User: An exposed helical lysine, flanked by a glutamate and a leucine, marks this site on ThiS, a thiamine biosynthesis protein from Clostridia.

The target is: MEVTIRATGIVRDYFPPGQDRITVRLDRPLTVKEILVEKLGINPDVLMAVLVDGRYRSRDYVLAGGEEITLVPPLGGG

The starting nanobody is: EVQLQASGGGLVQAGGSLRLSCAASGSSYLTGVAAWYRQSPGKERELVAKSRHGSTIYADSVKGRFTISNDAAKNTVDLQMNSLKPEDTAVYYCNAYVFIPRSGVPVLDDVWGQGTQVTVSS

Backbone model:
């Protein structure tokens, strides 16, 4: 199972240069927080919000595969 | 087909030091989440050190002697091994999360390096 993660603003600095989205393979259902911490090395506290399929969700939202996640930066900079 | 390049192993006397390095290829990027494992003959692979969020976890047997670090500029994860003991003799393996470039969207996955032999003589 796989999910797509999109980043905007300063959160893009955690992604490869020129990229605003990545694909993440899940070997089991994981929370958004688990992916951020365990795979990306991102402190979840740098985010204002998380969207899953366009809806606001907590960082503890469990992903099952096929979702599109948007990581919303804490500042309006971009 | 994406692999980490592990280096820095060798033969050293007890009390000596080695620095292991694990490099991602120039087209892949390390996320900063990485670990070193080791395996002695006849034993299971064990975690030696793990780095995540600037926090680190060490096996009790190496704590205070080994230091894991990430070097974003060199795209490497390193293990500094000091005060080496004969029981540190093992094949050392790195594992790290990387962004793998693909047509379109990069894929985030973990990859392994080839083992590098560390031998500590008394």
């Amino acid at each position: 199972m796989e999910v797509t993660i999109r980043a905007t603003g300063i959160v893009r600095d955690y992604f490869p240069p020129g990229q605003d989205r990545i694909t993440v393979r899940l070997d089991r259902p994981l929370t958004v927080k688990e992916i951020l911490v365990e795979k990306l090395g991102i402190n979840p506290d740098v985010l204002m919000a998380v969207l899953v399929d366009g809806r606001y969700r907590s960082r503890d939202y469990v992903l099952a595969g096929g979702e599109e996640i948007t990581l919303v930066p804490p500042l309006g900079g971009g | 087909e994406v692999q980490l390049q592990a280096s820095g192993g060798g033969l050293v006397q007890a009390g000596g030091s080695l620095r292991l390095s694990c490099a991602a290829s120039g087209s892949s990027y390390l996320t900063g989440v990485a670990a070193w494992y080791r395996q002695s003959p006849g034993k299971e692979r064990e975690l030696v050190a793990k780095s995540r969020h600037g926090s680190t976890i060490y096996a009790d047997s190496v704590k205070g002697r080994f230091t894991i670090s990430n070097d974003a500029a060199k795209n490497t994860v390193d293990l500094q091994m000091n005060s080496l003991k004969p029981e540190d003799t093992a094949v050392y393996y790195c594992n790290a999360y990387v962004f793998i470039p693909r047509s379109g969207v990069p894929v985030l996955d973990d990859v392994w390096g080839q083992g590098t032999q560390v031998t500590v003589s008394s």

How do they meet?

Model: That lysine is target Lys39, numbering each chain sequentially, and binder Thr31, Val33, Tyr97 and Leu108 surround it. In CDR2, Lys50 and Arg52 form salt bridges with target Glu38, while CDR3 pairs with the target strand at Thr23. All structures and outcomes here come from computation, not measurement.

User: Does H53R damage the interface?

Model: No, it is predicted to benefit binding. In CDR2, His53 hydrogen-bonds to the backbone of target Gly41, Ile42 and Asn43. Arginine instead bonds to the Leu40 backbone and lies against Tyr14 and Gly41, so its reach may help. Binder Arg102 also gains a hydrogen bond to target Thr23. This becomes the parent.

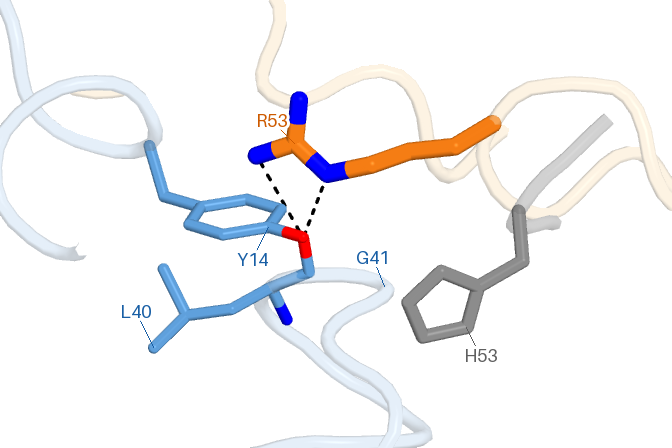
H53R near target Tyr14, Leu40 and Gly41, poses overlaid, with the old side chain gray, the new orange and target residues blue. Only one of the repeated predictions is pictured each time, with dashes for its possible hydrogen bonds; a bond that most other predictions lack is treated as absent in the text.

User: Is binding stronger or weaker with Y97E+R102K?

Model: Weaker, by prediction. In CDR3, Glu97 adds a salt bridge to target Lys39, but Lys102 loses the Thr23 bond and sits near target Arg25. Repulsion may contribute, though neither substitution is isolated.

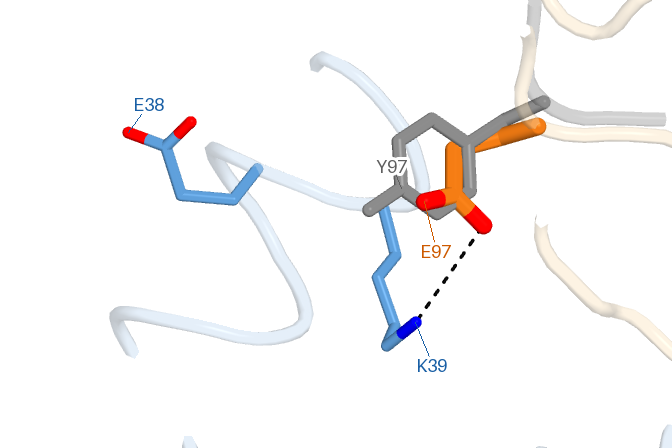
Y97E beside target Glu38 and Lys39.

User: Is Y97P likely to hurt the interaction?

Model: No, the modelled interaction stays about the same. Proline still rests against target Lys39, suggesting that the aromatic ring is dispensable, and binder Leu108 gains a backbone bond to target Arg25. The parent stays.

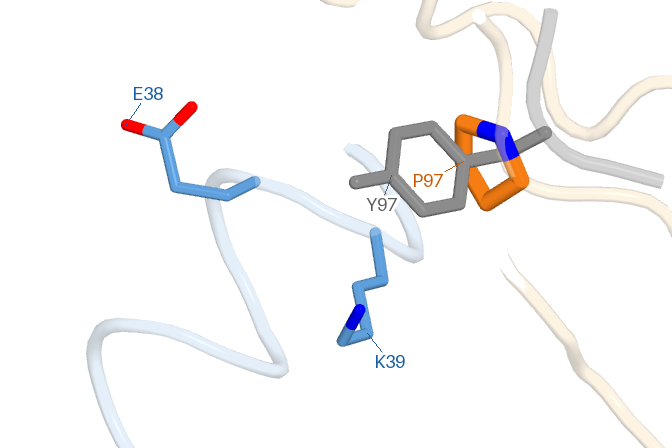
Y97P beside target Glu38 and Lys39.

User: Should we expect R53V+G104H to improve the binder?

Model: No, expect no meaningful change. Val53 trades arginine's contacts with target Tyr14 and Leu40 for Val37, Ile42 and Asn43, perhaps an even exchange. In CDR3, His104 only grazes target Gln19, as glycine does.

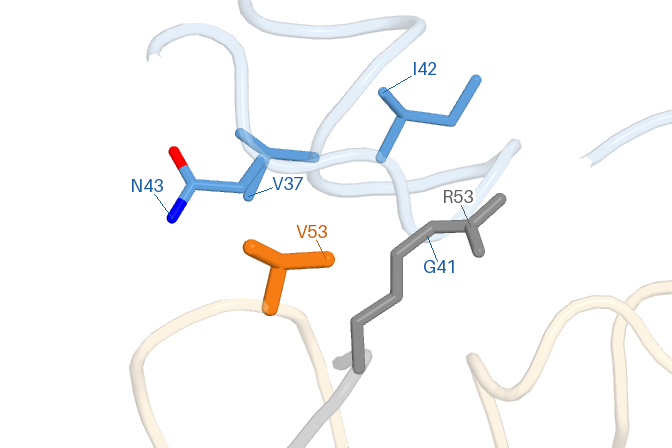
R53V, poses overlaid, with target Val37, Gly41, Ile42 and Asn43.

User: Does R52H harm the interface?

Model: Yes, predicted binding suffers. Binder Arg52 lies against target Val37 and pairs with Glu38. Histidine, shorter and mostly neutral, hardly reaches either here, which probably explains the decline.

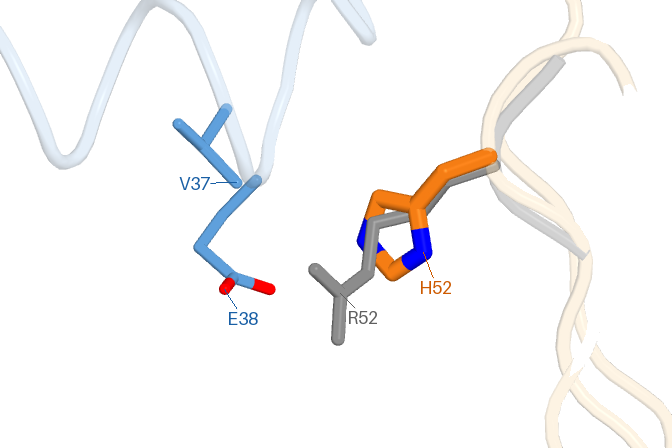
R52H near target Val37 and Glu38.

User: Stronger or weaker with P106V?

Model: Neither; computed binding is about equal. This CDR3 position keeps its contact with target Gln19 and its backbone bond to Thr23. Valine adds contact with target Ile22, but binder Val105 loses Arg21 and Ile22, possibly cancelling the gain.

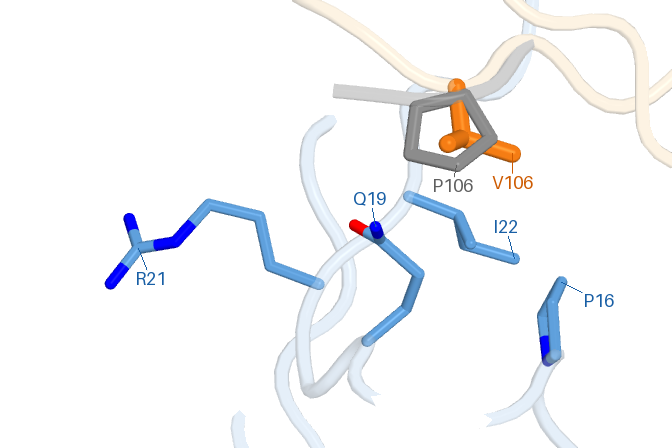
P106V among target Pro16, Gln19, Arg21 and Ile22.

User: Would Y97A+F99Y hurt?

Model: Yes, it is predicted to. Ala97 scarcely reaches target Lys39. Nearby in CDR3, Tyr99 bonds to the target's Tyr14 backbone but gives up phenylalanine's contacts with Phe15 and Leu40. Binder Thr31 also loses its bond to Lys39. Either substitution could be responsible.

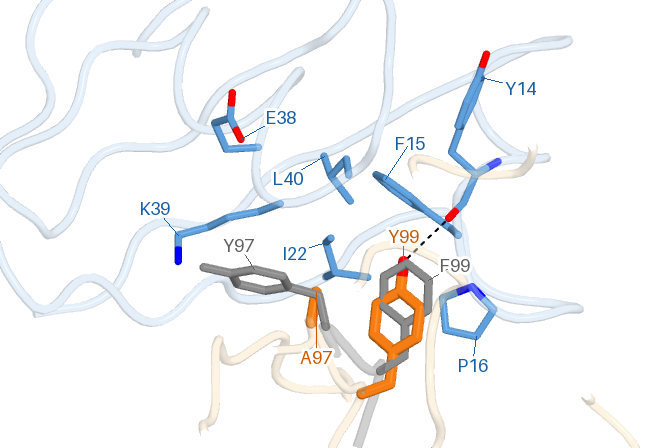
Y97A+F99Y with target residues including Tyr14, Pro16, Ile22 and Lys39.

User: If we introduce R52G, should the binder improve?

Model: No, expect a decline. Glycine has no side chain to replace the contact with target Val37 or the Glu38 salt bridge, and binder Arg53 loses its bond to target Leu40 too.

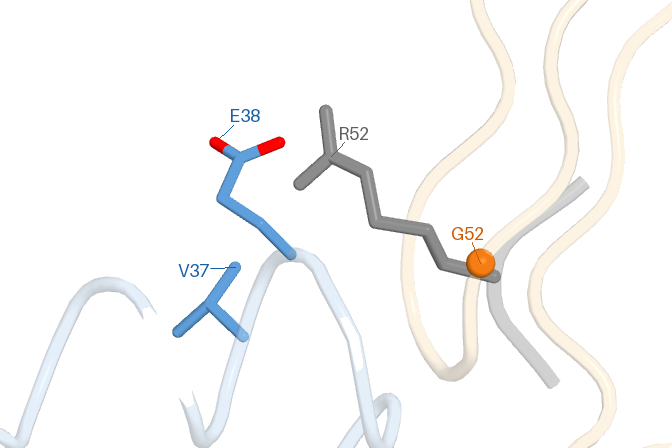
R52G near target Val37 and Glu38.

User: Does Y97P+P106I damage the interface?

Model: No, predicted binding benefits. Pro97 keeps contact with target Lys39, and Ile106 adds target Ile22 while retaining Gln19 and Thr23. Binder Leu108 gains a backbone bond to target Arg25, Asp109 settles against that arginine, and Asp110 forms a salt bridge with Lys39. Since Y97P alone is neutral, isoleucine or the combination seems responsible. Both join H53R in the parent.

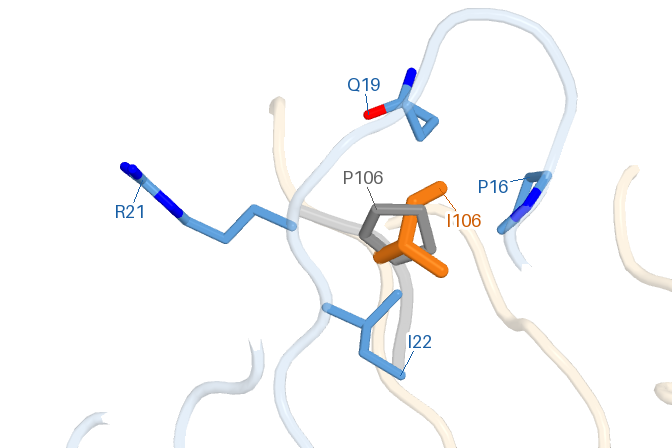
P106I among target Pro16, Gln19, Arg21 and Ile22.

User: On this parent, is R52H stronger or weaker?

Model: Neither; the prediction is about equal. This time histidine keeps contact with target Val37 and hydrogen-bonds to Glu38, which may stand in for the salt bridge. The parent retains Arg52.

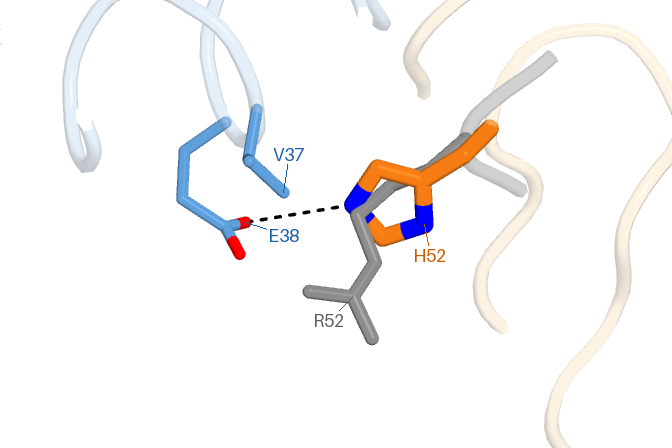
R52H beside target Val37 and Glu38.

User: Is the reversion R53H likely to hurt?

Model: Yes, modelled binding weakens. Histidine meets only target Gly41, losing Tyr14 and the Leu40 backbone bond. This agrees with the first trial.

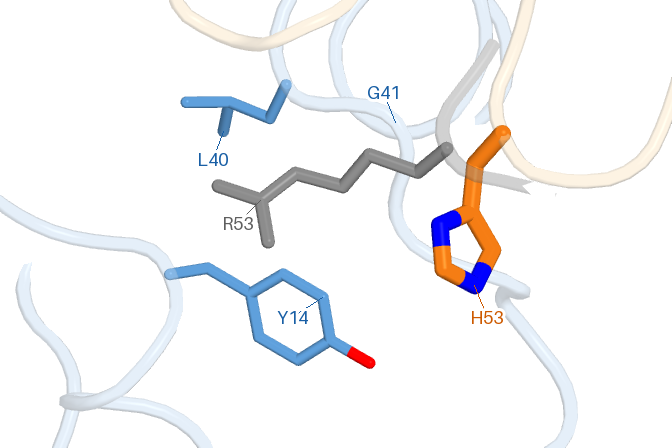
R53H near target Tyr14, Leu40 and Gly41.

User: Should we expect a gain from R53L+F99I?

Model: No, expect a large decline. Leu53 shifts toward target Val37, Ile42 and Asn43, without arginine's hydrogen bond. Ile99 keeps target Pro16 and Ile22 but loses Leu40. Both positions thus let go of Leu40, and their effects cannot be separated.

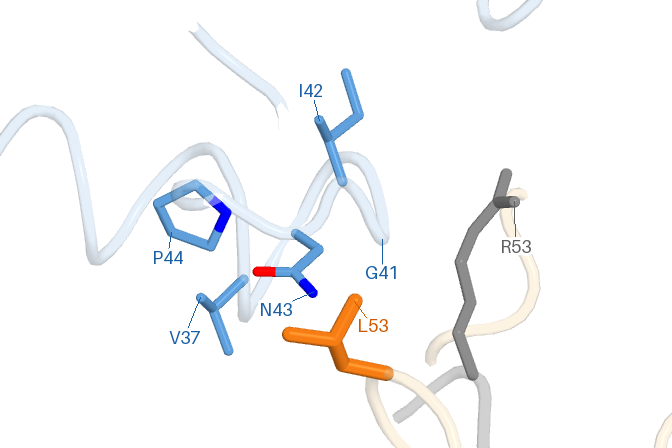
R53L, poses overlaid, with target Val37 and Gly41 through Pro44.

User: Does F99L alone harm the interface?

Model: Yes, computed binding suffers. Phenylalanine spans target Pro16, Ile22 and Leu40, whereas leucine reaches only the first two. Being hydrophobic seems insufficient without the broad ring.

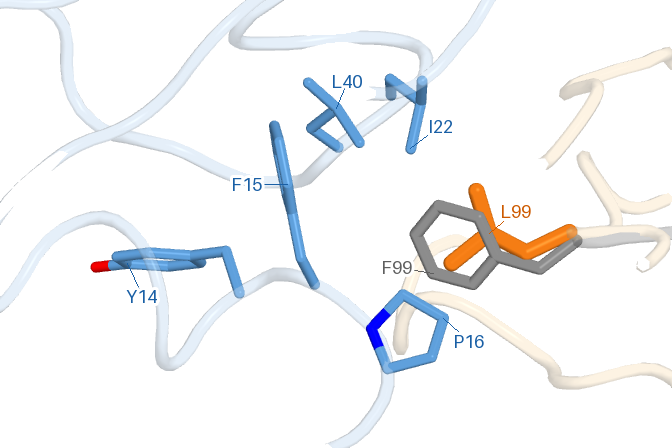
F99L among target Tyr14, Phe15, Pro16, Ile22 and Leu40.

User: Stronger or weaker with P97I?

Model: Much weaker, by prediction. Isoleucine still meets target Lys39, but binder Val33 loses that lysine, and Val107 and Leu108 lose their hold on target Arg25. A β-branched residue may disturb how CDR3 sits, though the contact at position 97 itself does not explain the drop.

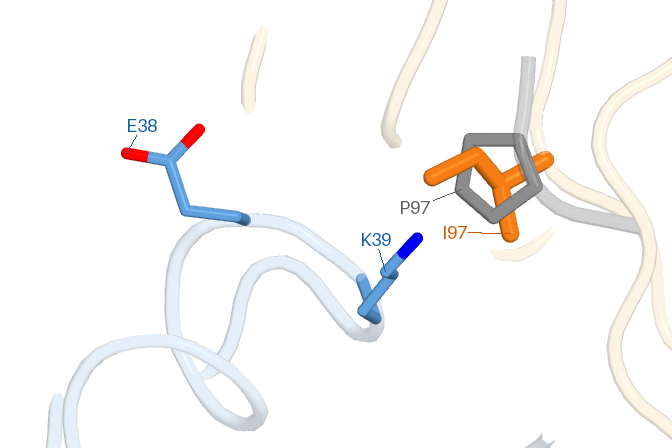
P97I beside target Glu38 and Lys39.

User: Would F99R hurt the interaction?

Model: Yes, the predicted loss is large. No reliable bound arrangement emerges, so the new contacts are unknown. A charge plausibly suits the nonpolar patch of target Pro16, Ile22 and Leu40 poorly.

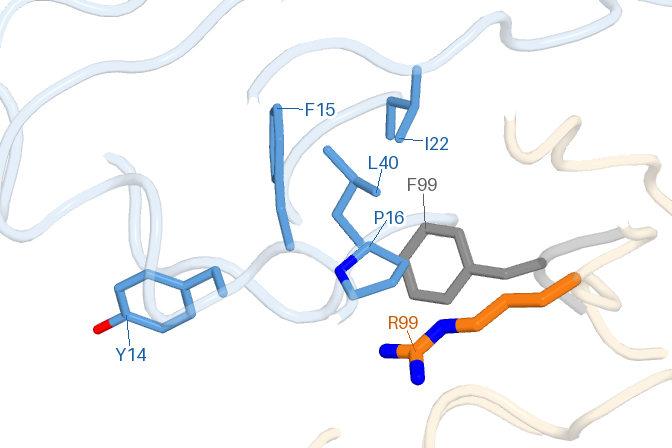
F99R with target Tyr14, Phe15, Pro16, Ile22 and Leu40.

User: If we introduce L108Q, should binding improve?

Model: No, expect a decline. Glutamine preserves this CDR3 position's backbone bonds to target Thr23 and Arg25 and its contacts with Val24 and Lys39, but loses Ile22 and Leu40. A polar amide probably fits badly between those hydrophobic side chains.

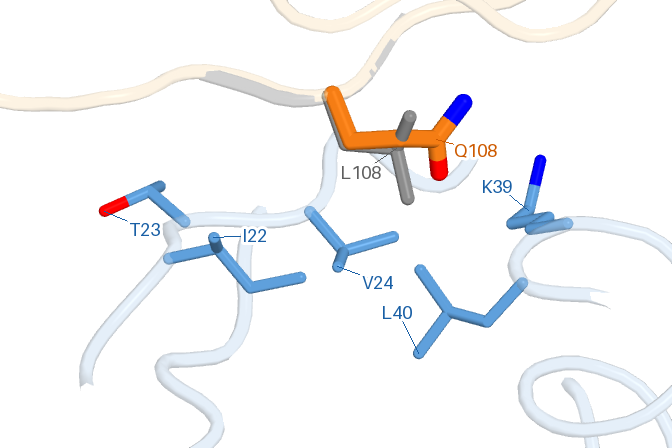
L108Q among target Ile22, Thr23, Val24, Lys39 and Leu40.

User: Does F99V damage the interface?

Model: Yes, predicted binding suffers greatly. The complex is too uncertain to read contacts from, but valine is presumably too small to bridge target Pro16, Ile22 and Leu40 as phenylalanine does.

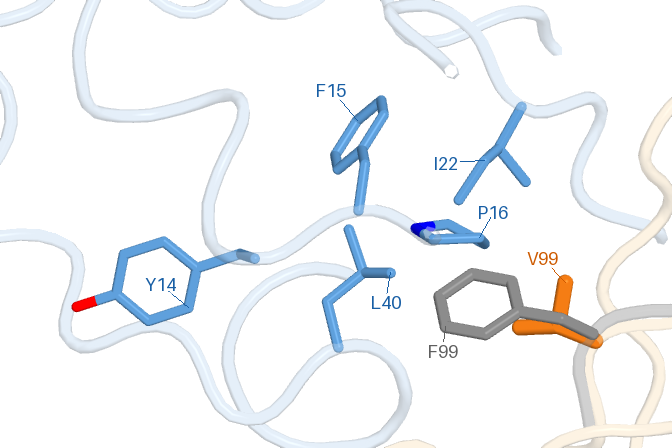
F99V with target Tyr14, Phe15, Pro16, Ile22 and Leu40.

User: Is binding stronger or weaker with Y29R?

Model: Stronger, by prediction. In CDR1, Tyr29 rests against target Pro17, while arginine only brushes Pro16 and Pro17, so the contacts do not explain the gain. This becomes the parent.

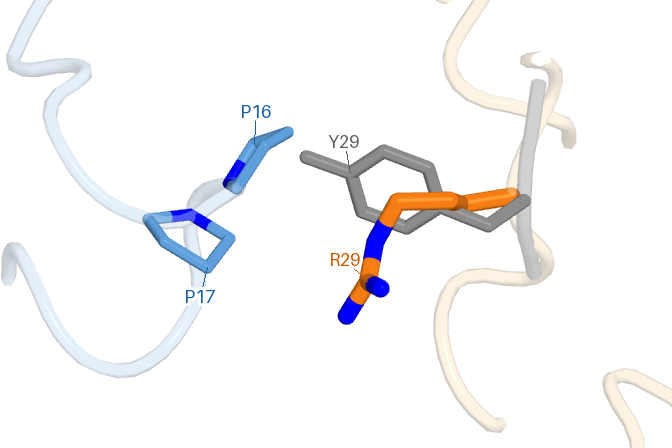
Y29R near target Pro16 and Pro17.

User: Is R53W+F99Y likely to hurt?

Model: No, the modelled interaction stays about the same. Trp53 exchanges target Tyr14 and Leu40 for a backbone bond with Val37 and contacts from Gly41 through Pro44. Tyr99 retains target Pro16, Ile22 and Leu40 and bonds to the Tyr14 backbone. The substitutions may each be neutral or offset one another. The parent stays.

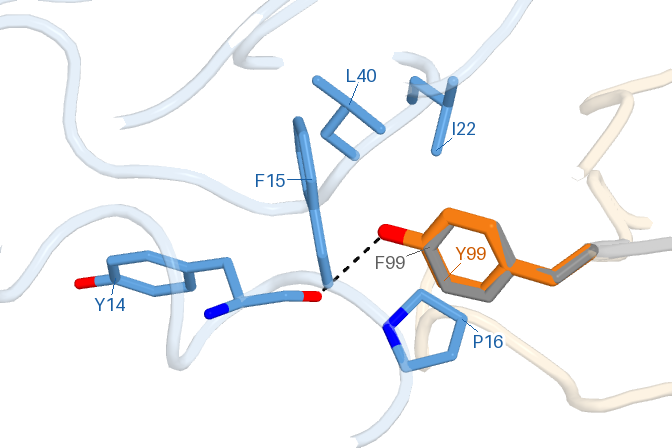
F99Y among target Tyr14, Phe15, Pro16, Ile22 and Leu40.

User: Which design is best overall?

Model: The one carrying Y29R+H53R+Y97P+P106I, which has a confidently modelled interface and is predicted to bind far better than the start.

Its sequence is: EVQLQASGGGLVQAGGSLRLSCAASGSSRLTGVAAWYRQSPGKERELVAKSRRGSTIYADSVKGRFTISNDAAKNTVDLQMNSLKPEDTAVYYCNAPVFIPRSGVIVLDDVWGQGTQVTVSS

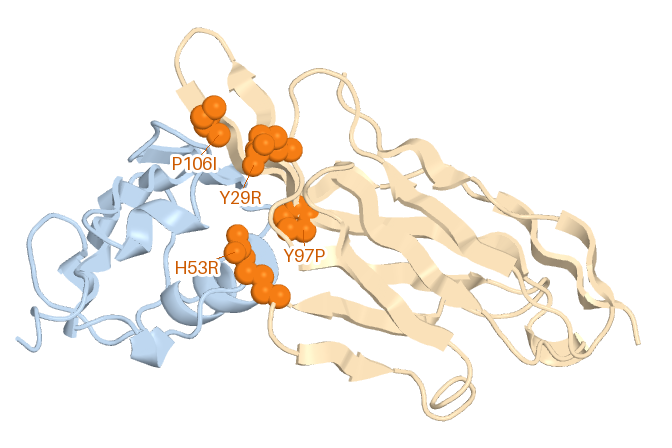
The final complex, target pale blue and binder pale orange, with the substituted side chains as orange spheres.

User: What does this target want from a binder?

Model: The predictions favor hydrophobic cover over target Ile22 and Leu40, supplied by an aromatic ring at binder position 99 and leucine at 108. They also favor pairing the CDR3 backbone with target Thr23 and Arg25, with Pro97 and Ile106 present together.

Around that core, the preferred design matches charges: binder Lys50 and Arg52 with target Glu38, Asp109 with Arg25, and Asp110 with Lys39. Position 52 appears to need a side chain that bonds to Glu38. Arginine is favored over histidine at 53 and, for unclear reasons, over tyrosine at 29.

The predictions argue against aliphatic residues or arginine at 99, glutamine at 108, isoleucine at 97 and glycine at 52.